# Side-chain swaps in a minibinder against a GreA/GreB domain

An isoleucine on a helix of the target stands out at this site, because side chains from two binder helices gather around it. The target is a Bacteroidota protein containing a transcription elongation factor GreA/GreB C-terminal domain, and the binder is a 91-residue miniprotein. All structures and binding outcomes here are computed rather than measured.

Target sequence: MTTMTQKTYITLQGKATLEERLISLEKELKEIQEEKAVAYHASGDGWHDNPGWIQIGQIEERLSKEIVLMRQKLAQSVVIASKQRSSDRVQIGSIVRISQYHGTQVREMVLEIVGSGETNIAQKRLAYDTPLGAALINQEKGVSTTFEAPAGLVRIDILDISLTW

Starting binder: QTELDKVIDLLDASGMFPFEAIDAMNDFKEKVDDDDDDVDEGLMPAFKKILKKYAGANKSYIGNLEDLADQVEDPKAKKFLLAIIKIIKSQ

Predicted structure:
Amino acid sequence: MTTMTQKTYITLQGKATLEERLISLEKELKEIQEEKAVAYHASGDGWHDNPGWIQIGQIEERLSKEIVLMRQKLAQSVVIASKQRSSDRVQIGSIVRISQYHGTQVREMVLEIVGSGETNIAQKRLAYDTPLGAALINQEKGVSTTFEAPAGLVRIDILDISLTW
Amino acid sequence: QTELDKVIDLLDASGMFPFEAIDAMNDFKEKVDDDDDDVDEGLMPAFKKILKKYAGANKSYIGNLEDLADQVEDPKAKKFLLAIIKIIKSQ
């Protein structure tokens, strides 16, 4: 069992977005629980072996776990001003120049790290809760770090941290 | 450089997808057509298989993908993202 407690750094807008998503998940769970009750009453002798019943139970369990994780994320949230920045370590609002290593290829890029739900392609803004964003938070200039993600093992060198483009 | 190219580059850099999926995205981006409602059908068998293989890992990033899809103005890129999101959510 892996237990990691990590602060969630968000803006006020980001927090509102997460709260809306939590409400949506709670509504979805309620609807699944109502569907479960209907299936129970409809299924007579065969309800224990009903593939629909099994699937409903699996969905309910997934939603319940997701809700617990979302509540923990919100409870551990630290709301920060989107303009409050430092160049000592990567934070939300930092502009970071990195080298990313993928197999034998290397790619240099400049990104602004932003709060949950604030990713933007045109402005090269990447949410901190993506694999790359999460690996960068709190790191210092000159650090090499690796992270494991759906992409596999990825290496990142932090070349510069700045407050402006 | 198209908005779809920029989307795929961002997905690649973010680490949200296995490189196998990124390679598949690059291979099939030429086949996404603004007028073709069958893009999901024509691209889907091999691409769906790759996405389904990693759907558990991708599921925690659905919010990021939905936010990205909301921002994308190019219909081709938006359709591509929505198809990916649909596949991941169906798992």
């Amino acid at each position: 069992m892996t237990t990691m407690t990590q602060k969630t750094y968000i803006t006020l807008q980001g927090k509102a977005t997460l709260e809306e998503r939590l409400i949506s998940l709670e509504k979805e769970l309620k609807e699944i629980q109502e569907e479960k009750a209907v299936a129970y009453h409809a299924s007579g002798d065969g309800w224990h072996d009903n593939p629909g019943w099994i699937q409903i139970g699996q969905i309910e369990e997934r939603l319940s776990k997701e809700i617990v994780l979302m509540r923990q994320k919100l409870a551990q949230s630290v709301v920060i001003a989107s303009k409050q920045r430092s160049s000592d370590r990567v934070q939300i609002g930092s502009i970071v120049r990195i080298s990313q290593y993928h197999g034998t290829q290397v790619r240099e890029m400049v990104l602004e790290i932003v709060g949950s739900g604030e990713t933007n392609i045109a402005q090269k803004r990447l949410a901190y809760d993506t694999p790359l964003g999460a690996a960068l938070i709190n790191q210092e200039k000159g650090v090499s770090t690796t992270f494991e993600a759906p992409a596999g093992l990825v290496r990142i060198d932090i070349l510069d941290i700045s407050l402006t483009w | 450089q198209t908005e779809l190219d920029k989307v795929i580059d961002l997905l690649d850099a973010s680490g949200m997808f296995p490189f196998e999926a990124i390679d598949a995205m690059n291979d099939f981006k030429e086949k996404v057509d603004d007028d073709d409602d069958d893009v999901d059908e024509g691209l889907m068998p091999a691409f769906k298989k790759i996405l389904k293989k990693y759907a558990g890992a991708n599921k925690s990033y659905i919010g990021n993908l939905e936010d990205l899809a909301d921002q994308v103005e190019d219909p081709k890129a938006k359709k591509f993202l929505l198809a990916i999101i649909k596949i991941i959510k169906s798992q």

That isoleucine, target Ile121, initially meets binder Lys6, Val7, Leu10 and Leu68. The loop after the binder's first helix lies along target Thr130, Pro131, Pro150 and Ala151. Every swap is in the binder, and each round is compared with the best design so far.

## Round 1: leucine in place of Phe17, asparagine in place of Lys31

These swaps are predicted to stabilize the complex, and both are kept. Loop residue Phe17 grazes target Pro150 and Ala151, whereas leucine grazes only Pro150. Position 31, in the second helix, has no lasting target contact in either form. Binder Tyr54 now rests on target Pro150 and Ala151, while binder Tyr61 leaves Pro150. The smaller leucine may allow this repacking, but neither swap is tested alone.

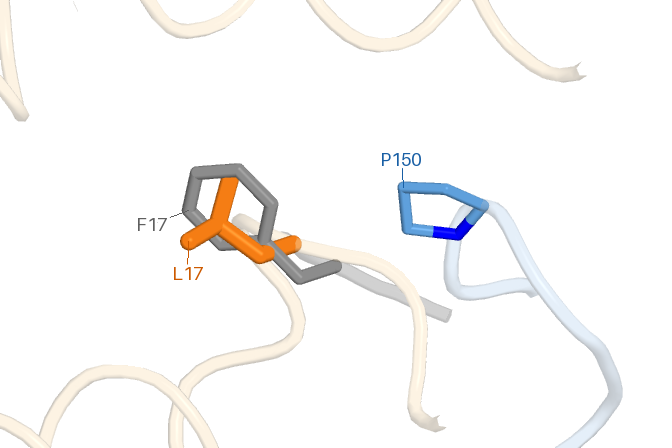
Leucine in place of Phe17 near target Pro150, with the old side chain gray, the new one orange and target residues blue. Throughout, dashed lines are the polar contacts of just the one model drawn; only those that persist from model to model count as bonds in the text.

## Round 2: threonine in place of Val7

This first-helix swap is superior by the score and carries forward. Both residues lie against target Ile121, and binder Leu10 now also reaches target Leu126. Threonine keeps valine's branched shape but adds a hydroxyl, which may suit a partly exposed position.

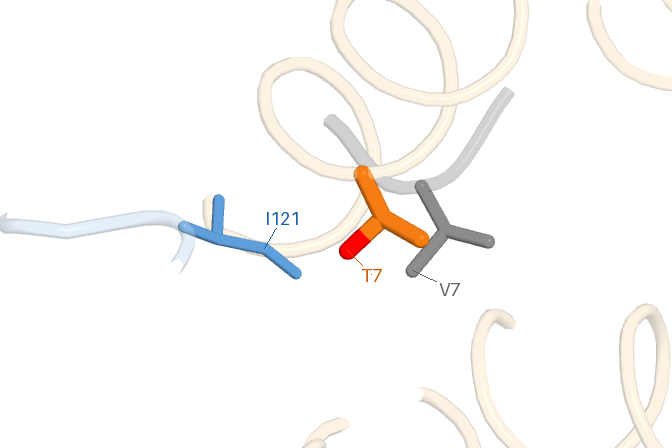
Threonine in place of Val7, with target Ile121.

## Round 3: methionine in place of both Lys6 and Leu68

The pair is predicted to stabilize the complex and joins the best design so far. Met6 only brushes target Ile121 and Ala122, while Met68, in the third helix, keeps leucine's contact with Ile121. Binder Gln71 gains packing on Ile121, and binder Ser14 on target Leu126. Flexible methionines may help their neighbors settle, though their separate contributions are unknown.

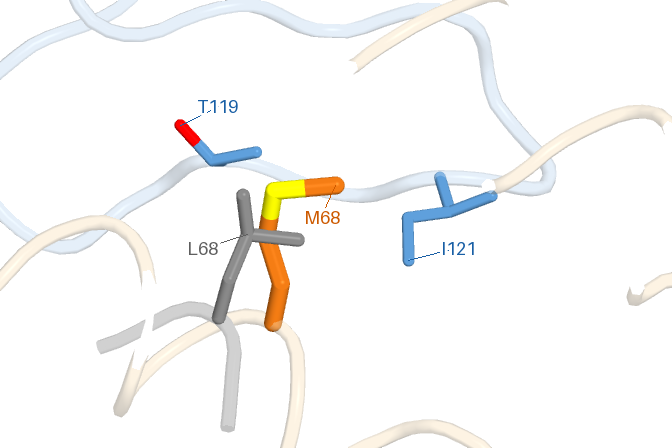
Methionine in place of Leu68, with target Thr119 and Ile121.

## Round 4: alanine in place of Asp12, phenylalanine in place of Gly15

This variant is far inferior by the score and has no reliable modelled pose. Alanine cannot form Asp12's salt bridge with target Arg107. Gly15 sits in the loop close to target Pro131, Phe147, Ala149 and Pro150, where a ring may not fit.

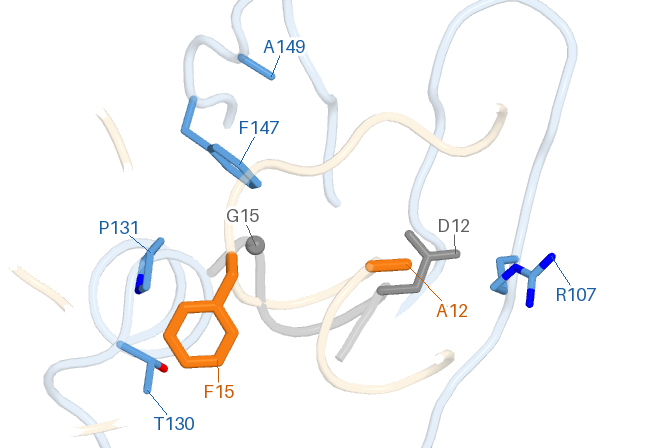
Alanine in place of Asp12 and phenylalanine in place of Gly15, with target Arg107, Pro131 and Phe147.

## Round 5: alanine in place of Asp12, glutamate in place of Ser14

Together these are predicted to destabilize the complex severely. The salt bridge to target Arg107 disappears. Glu14 hydrogen-bonds to target Thr130 and the Leu132 backbone, but the binder shifts, and its Met16, Pro18 and Phe19 lose packing contacts. The new bonds apparently cannot offset the losses.

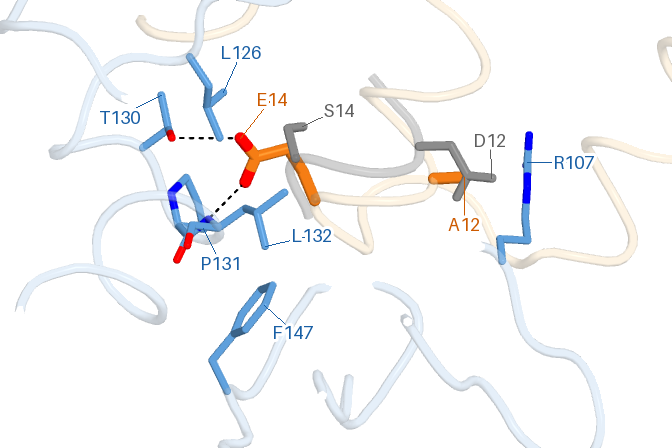
Alanine in place of Asp12 and glutamate in place of Ser14, with target Arg107, Thr130 and Leu132.

## Round 6: methionine in place of Leu10, asparagine in place of Gln71

The result is inferior by the score. Met10 extends leucine's contacts to target Leu111 and Lys124. In the third helix, the shorter Asn71 bonds to the backbone of target Gly117 and Thr119, giving up glutamine's bond to Ile121 and its packing on Asn120 and Ile121. That loss may outweigh the gains, which include two salt bridges elsewhere.

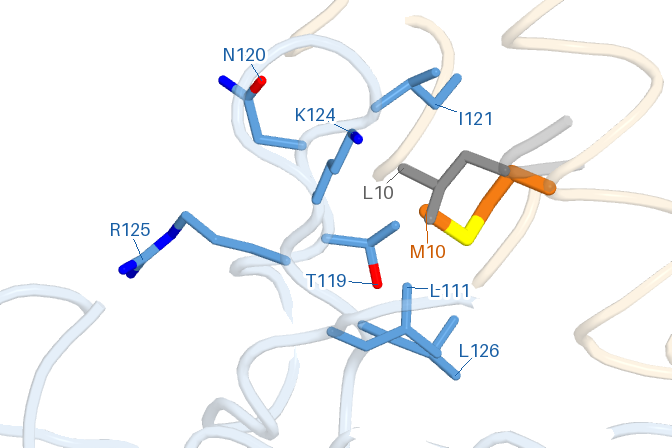
Methionine in place of Leu10, with target Leu111, Ile121, Lys124 and Leu126.

## Round 7: serine in place of Asp12, leucine in place of Gln71

A large destabilization of the complex is predicted. Ser12 hydrogen-bonds to target Arg107 but lacks aspartate's charge. Leu71 lies against target Glu118, and its side chain cannot bond to the target backbone as glutamine does. Either loss could be responsible.

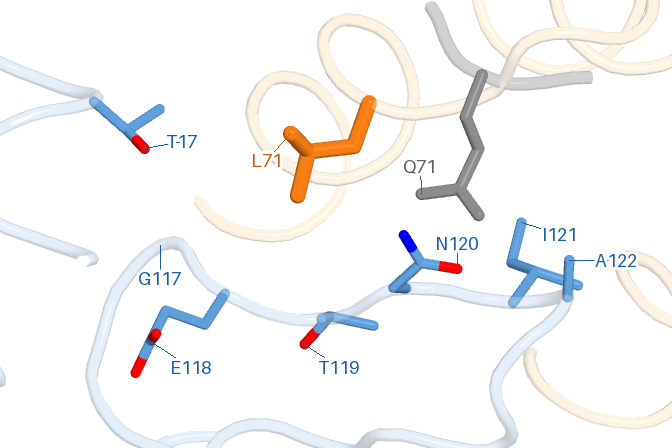
Leucine in place of Gln71, with target Glu118, Thr119, Asn120 and Ile121.

## Round 8: methionine in place of Pro18

By the score, this loop swap is inferior. Methionine still touches target Pro150, but binder Tyr54 loses that contact. Proline's rigid ring may hold the loop in a shape that accommodates both.

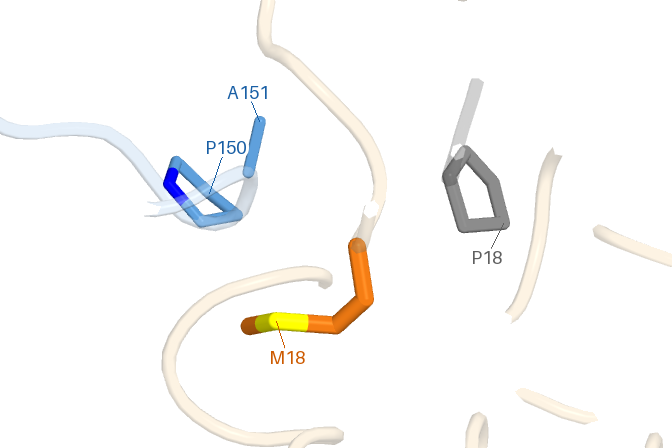
Methionine in place of Pro18, with target Pro150 and Ala151.

## Round 9: glutamine in place of Met68, arginine in place of Gln71

These swaps are predicted to destabilize the complex greatly, leaving no dependable pose. Glutamine puts a polar group where Met68 covers target Ile121. Arginine is probably too long to reproduce Gln71's bonds to the target backbone.

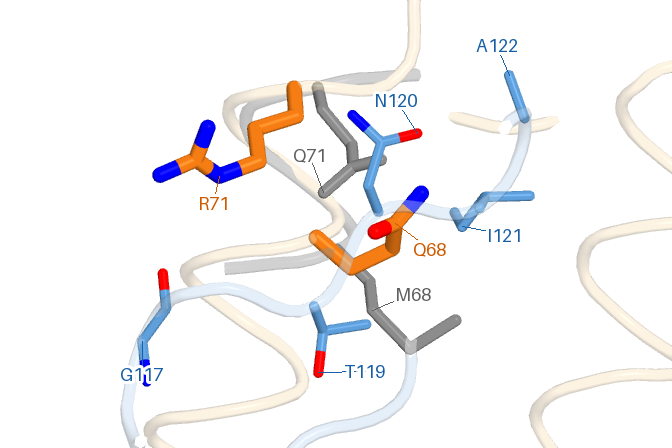
Glutamine in place of Met68 and arginine in place of Gln71, with target Thr119, Asn120 and Ile121.

## Round 10: isoleucine in place of Thr7, leucine in place of Asn58

The pair scores as inferior. Ile7 meets target Ile121 as threonine does, but like the original valine it has no hydroxyl. Leu58, in the third helix, turns a glancing contact with target Pro150 into packing, while binder Tyr54 loses its own contact there. The two may compete for that surface.

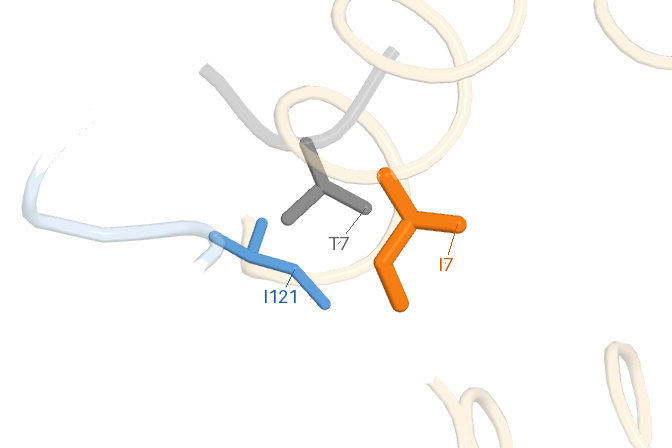
Isoleucine in place of Thr7, with target Ile121.

## Round 11: glutamine in place of Ala13

This first-helix swap is predicted to destabilize the complex. Glutamine retains alanine's backbone bond to target Gln100 and its contact with Met109, but binder Asp12 no longer packs against target Arg107. The longer side chain may crowd its neighbor.

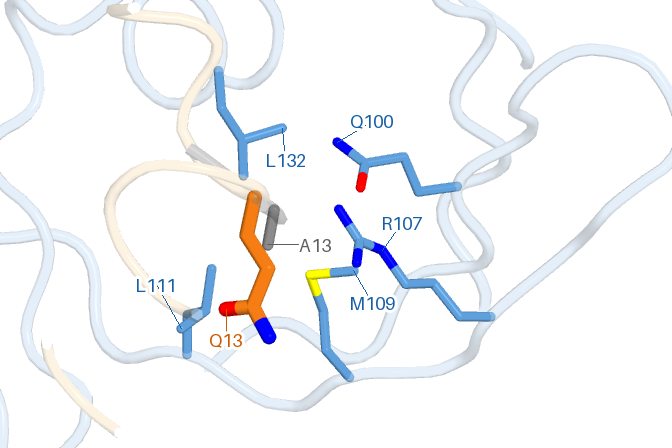
Glutamine in place of Ala13, with target Gln100, Arg107 and Met109.

## Round 12: phenylalanine in place of Leu10, tyrosine in place of Met16

The aromatic pair is markedly inferior by the score. Phe10 keeps leucine's contacts with target Ile121 and Leu126, while loop position 16 moves from target Thr130 to Pro131. Binder Ser14 loses its backbone bond to target Leu132, suggesting that the added bulk displaces this stretch.

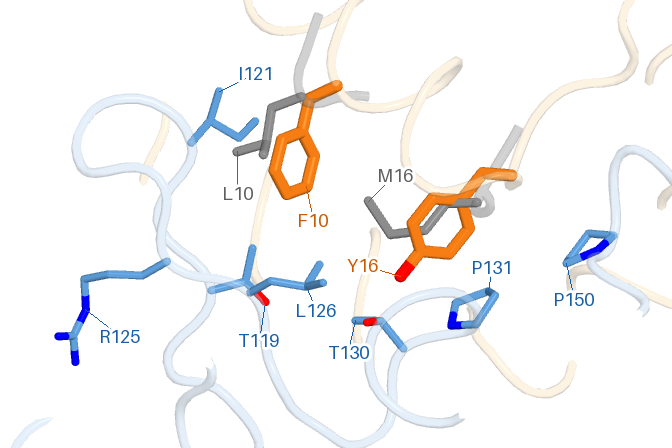
Phenylalanine in place of Leu10 and tyrosine in place of Met16, with target Ile121, Leu126, Thr130 and Pro131.

## Round 13: threonine in place of Leu17

Strong destabilization of the complex is predicted, with no trustworthy pose. Leucine only skims target Pro150, so its contacts do not explain the result. A polar, β-branched residue may change the loop's shape.

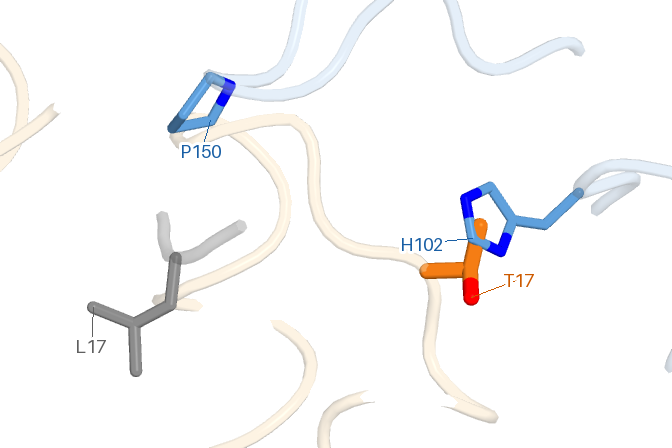
Threonine in place of Leu17, with target His102 and Pro150.

## Round 14: isoleucine in place of Asp9, glutamate in place of Tyr61

This combination is far inferior by the score, and its pose is uncertain. Isoleucine removes a first-helix negative charge near target Arg107. Glutamate replaces a third-helix ring resting on target Pro131 with a charge that probably suits that nonpolar surface poorly.

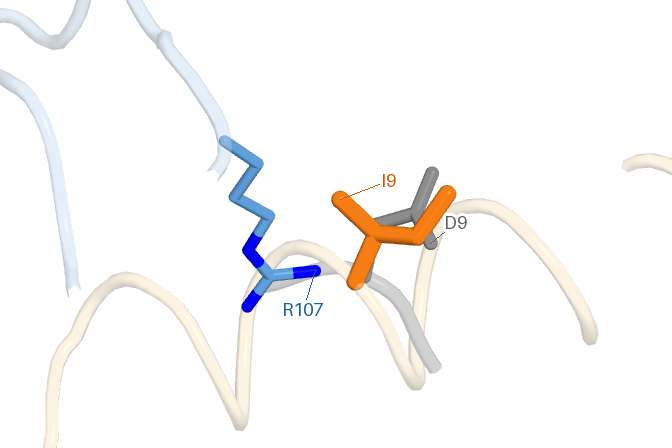
Isoleucine in place of Asp9, with target Arg107.

## Round 15: glycine in place of Ala57

The score is essentially unchanged, and alanine stays. Glycine gives up this third-helix position's contact with target Pro150, so the methyl group appears to contribute little.

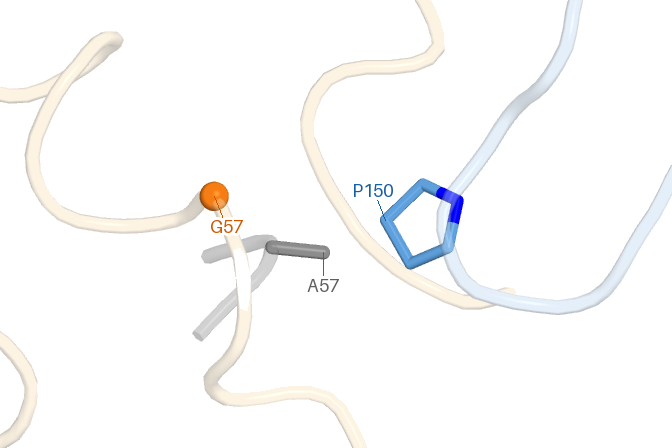
Glycine in place of Ala57, with target Pro150.

## Round 16: tryptophan in place of Gln1, lysine in place of Asn64

The swaps are predicted to destabilize the complex sharply, and no convincing pose emerges. Terminal Gln1 has no stable target contact, whereas third-helix Asn64 hydrogen-bonds to target Asp129 and touches Thr130. Lysine may be too long despite its complementary charge, although tryptophan could also contribute.

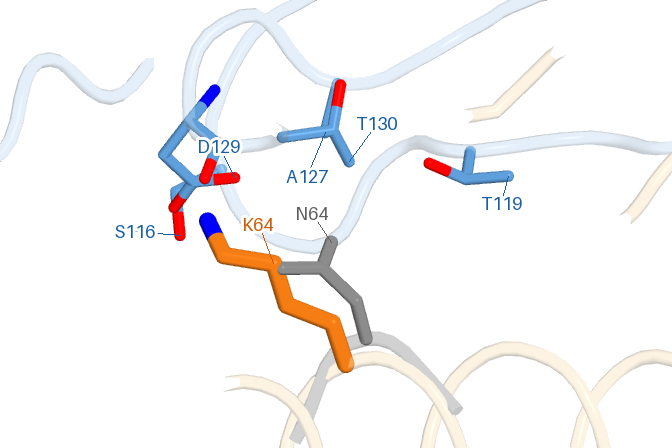
Lysine in place of Asn64, with target Asp129 and Thr130.

## The resulting design

The best design overall comes from round 3 and carries Met6, Thr7, Leu17, Asn31 and Met68. It is far superior to the start by the score, with a confidently modelled interface.

Final binder: QTELDMTIDLLDASGMLPFEAIDAMNDFKENVDDDDDDVDEGLMPAFKKILKKYAGANKSYIGNLEDMADQVEDPKAKKFLLAIIKIIKSQ

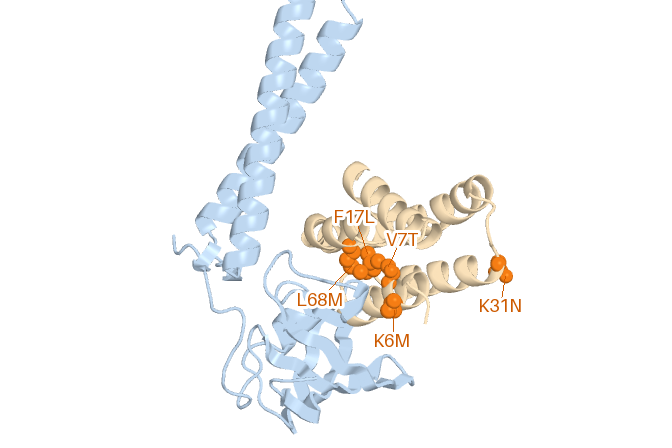
The final complex, with the target pale blue, the binder pale orange and side chains that differ from the start as orange spheres.

## What this target wants

The predictions favor surrounding target Ile121 with binder Thr7, Leu10 and Met68, while Gln71 bonds to the nearby target backbone. They also favor an acidic residue at binder position 12 for target Arg107, and Asn64 for target Asp129. Every variant replacing Asp12, Asn64 or Gln71 is inferior, though each includes a second swap.

Small side chains appear to suit binder positions 13 to 15, where the chain approaches the target closely. Leu17 and Pro18 seem to support the loop, while the rings of binder Phe19, Tyr54 and Tyr61 cover target Ala151, Pro150 and Pro131. The predictions argue against crowding this loop, putting polar groups at positions 17, 61 or 68, or trading well-placed hydrogen bonds for extra nonpolar contact.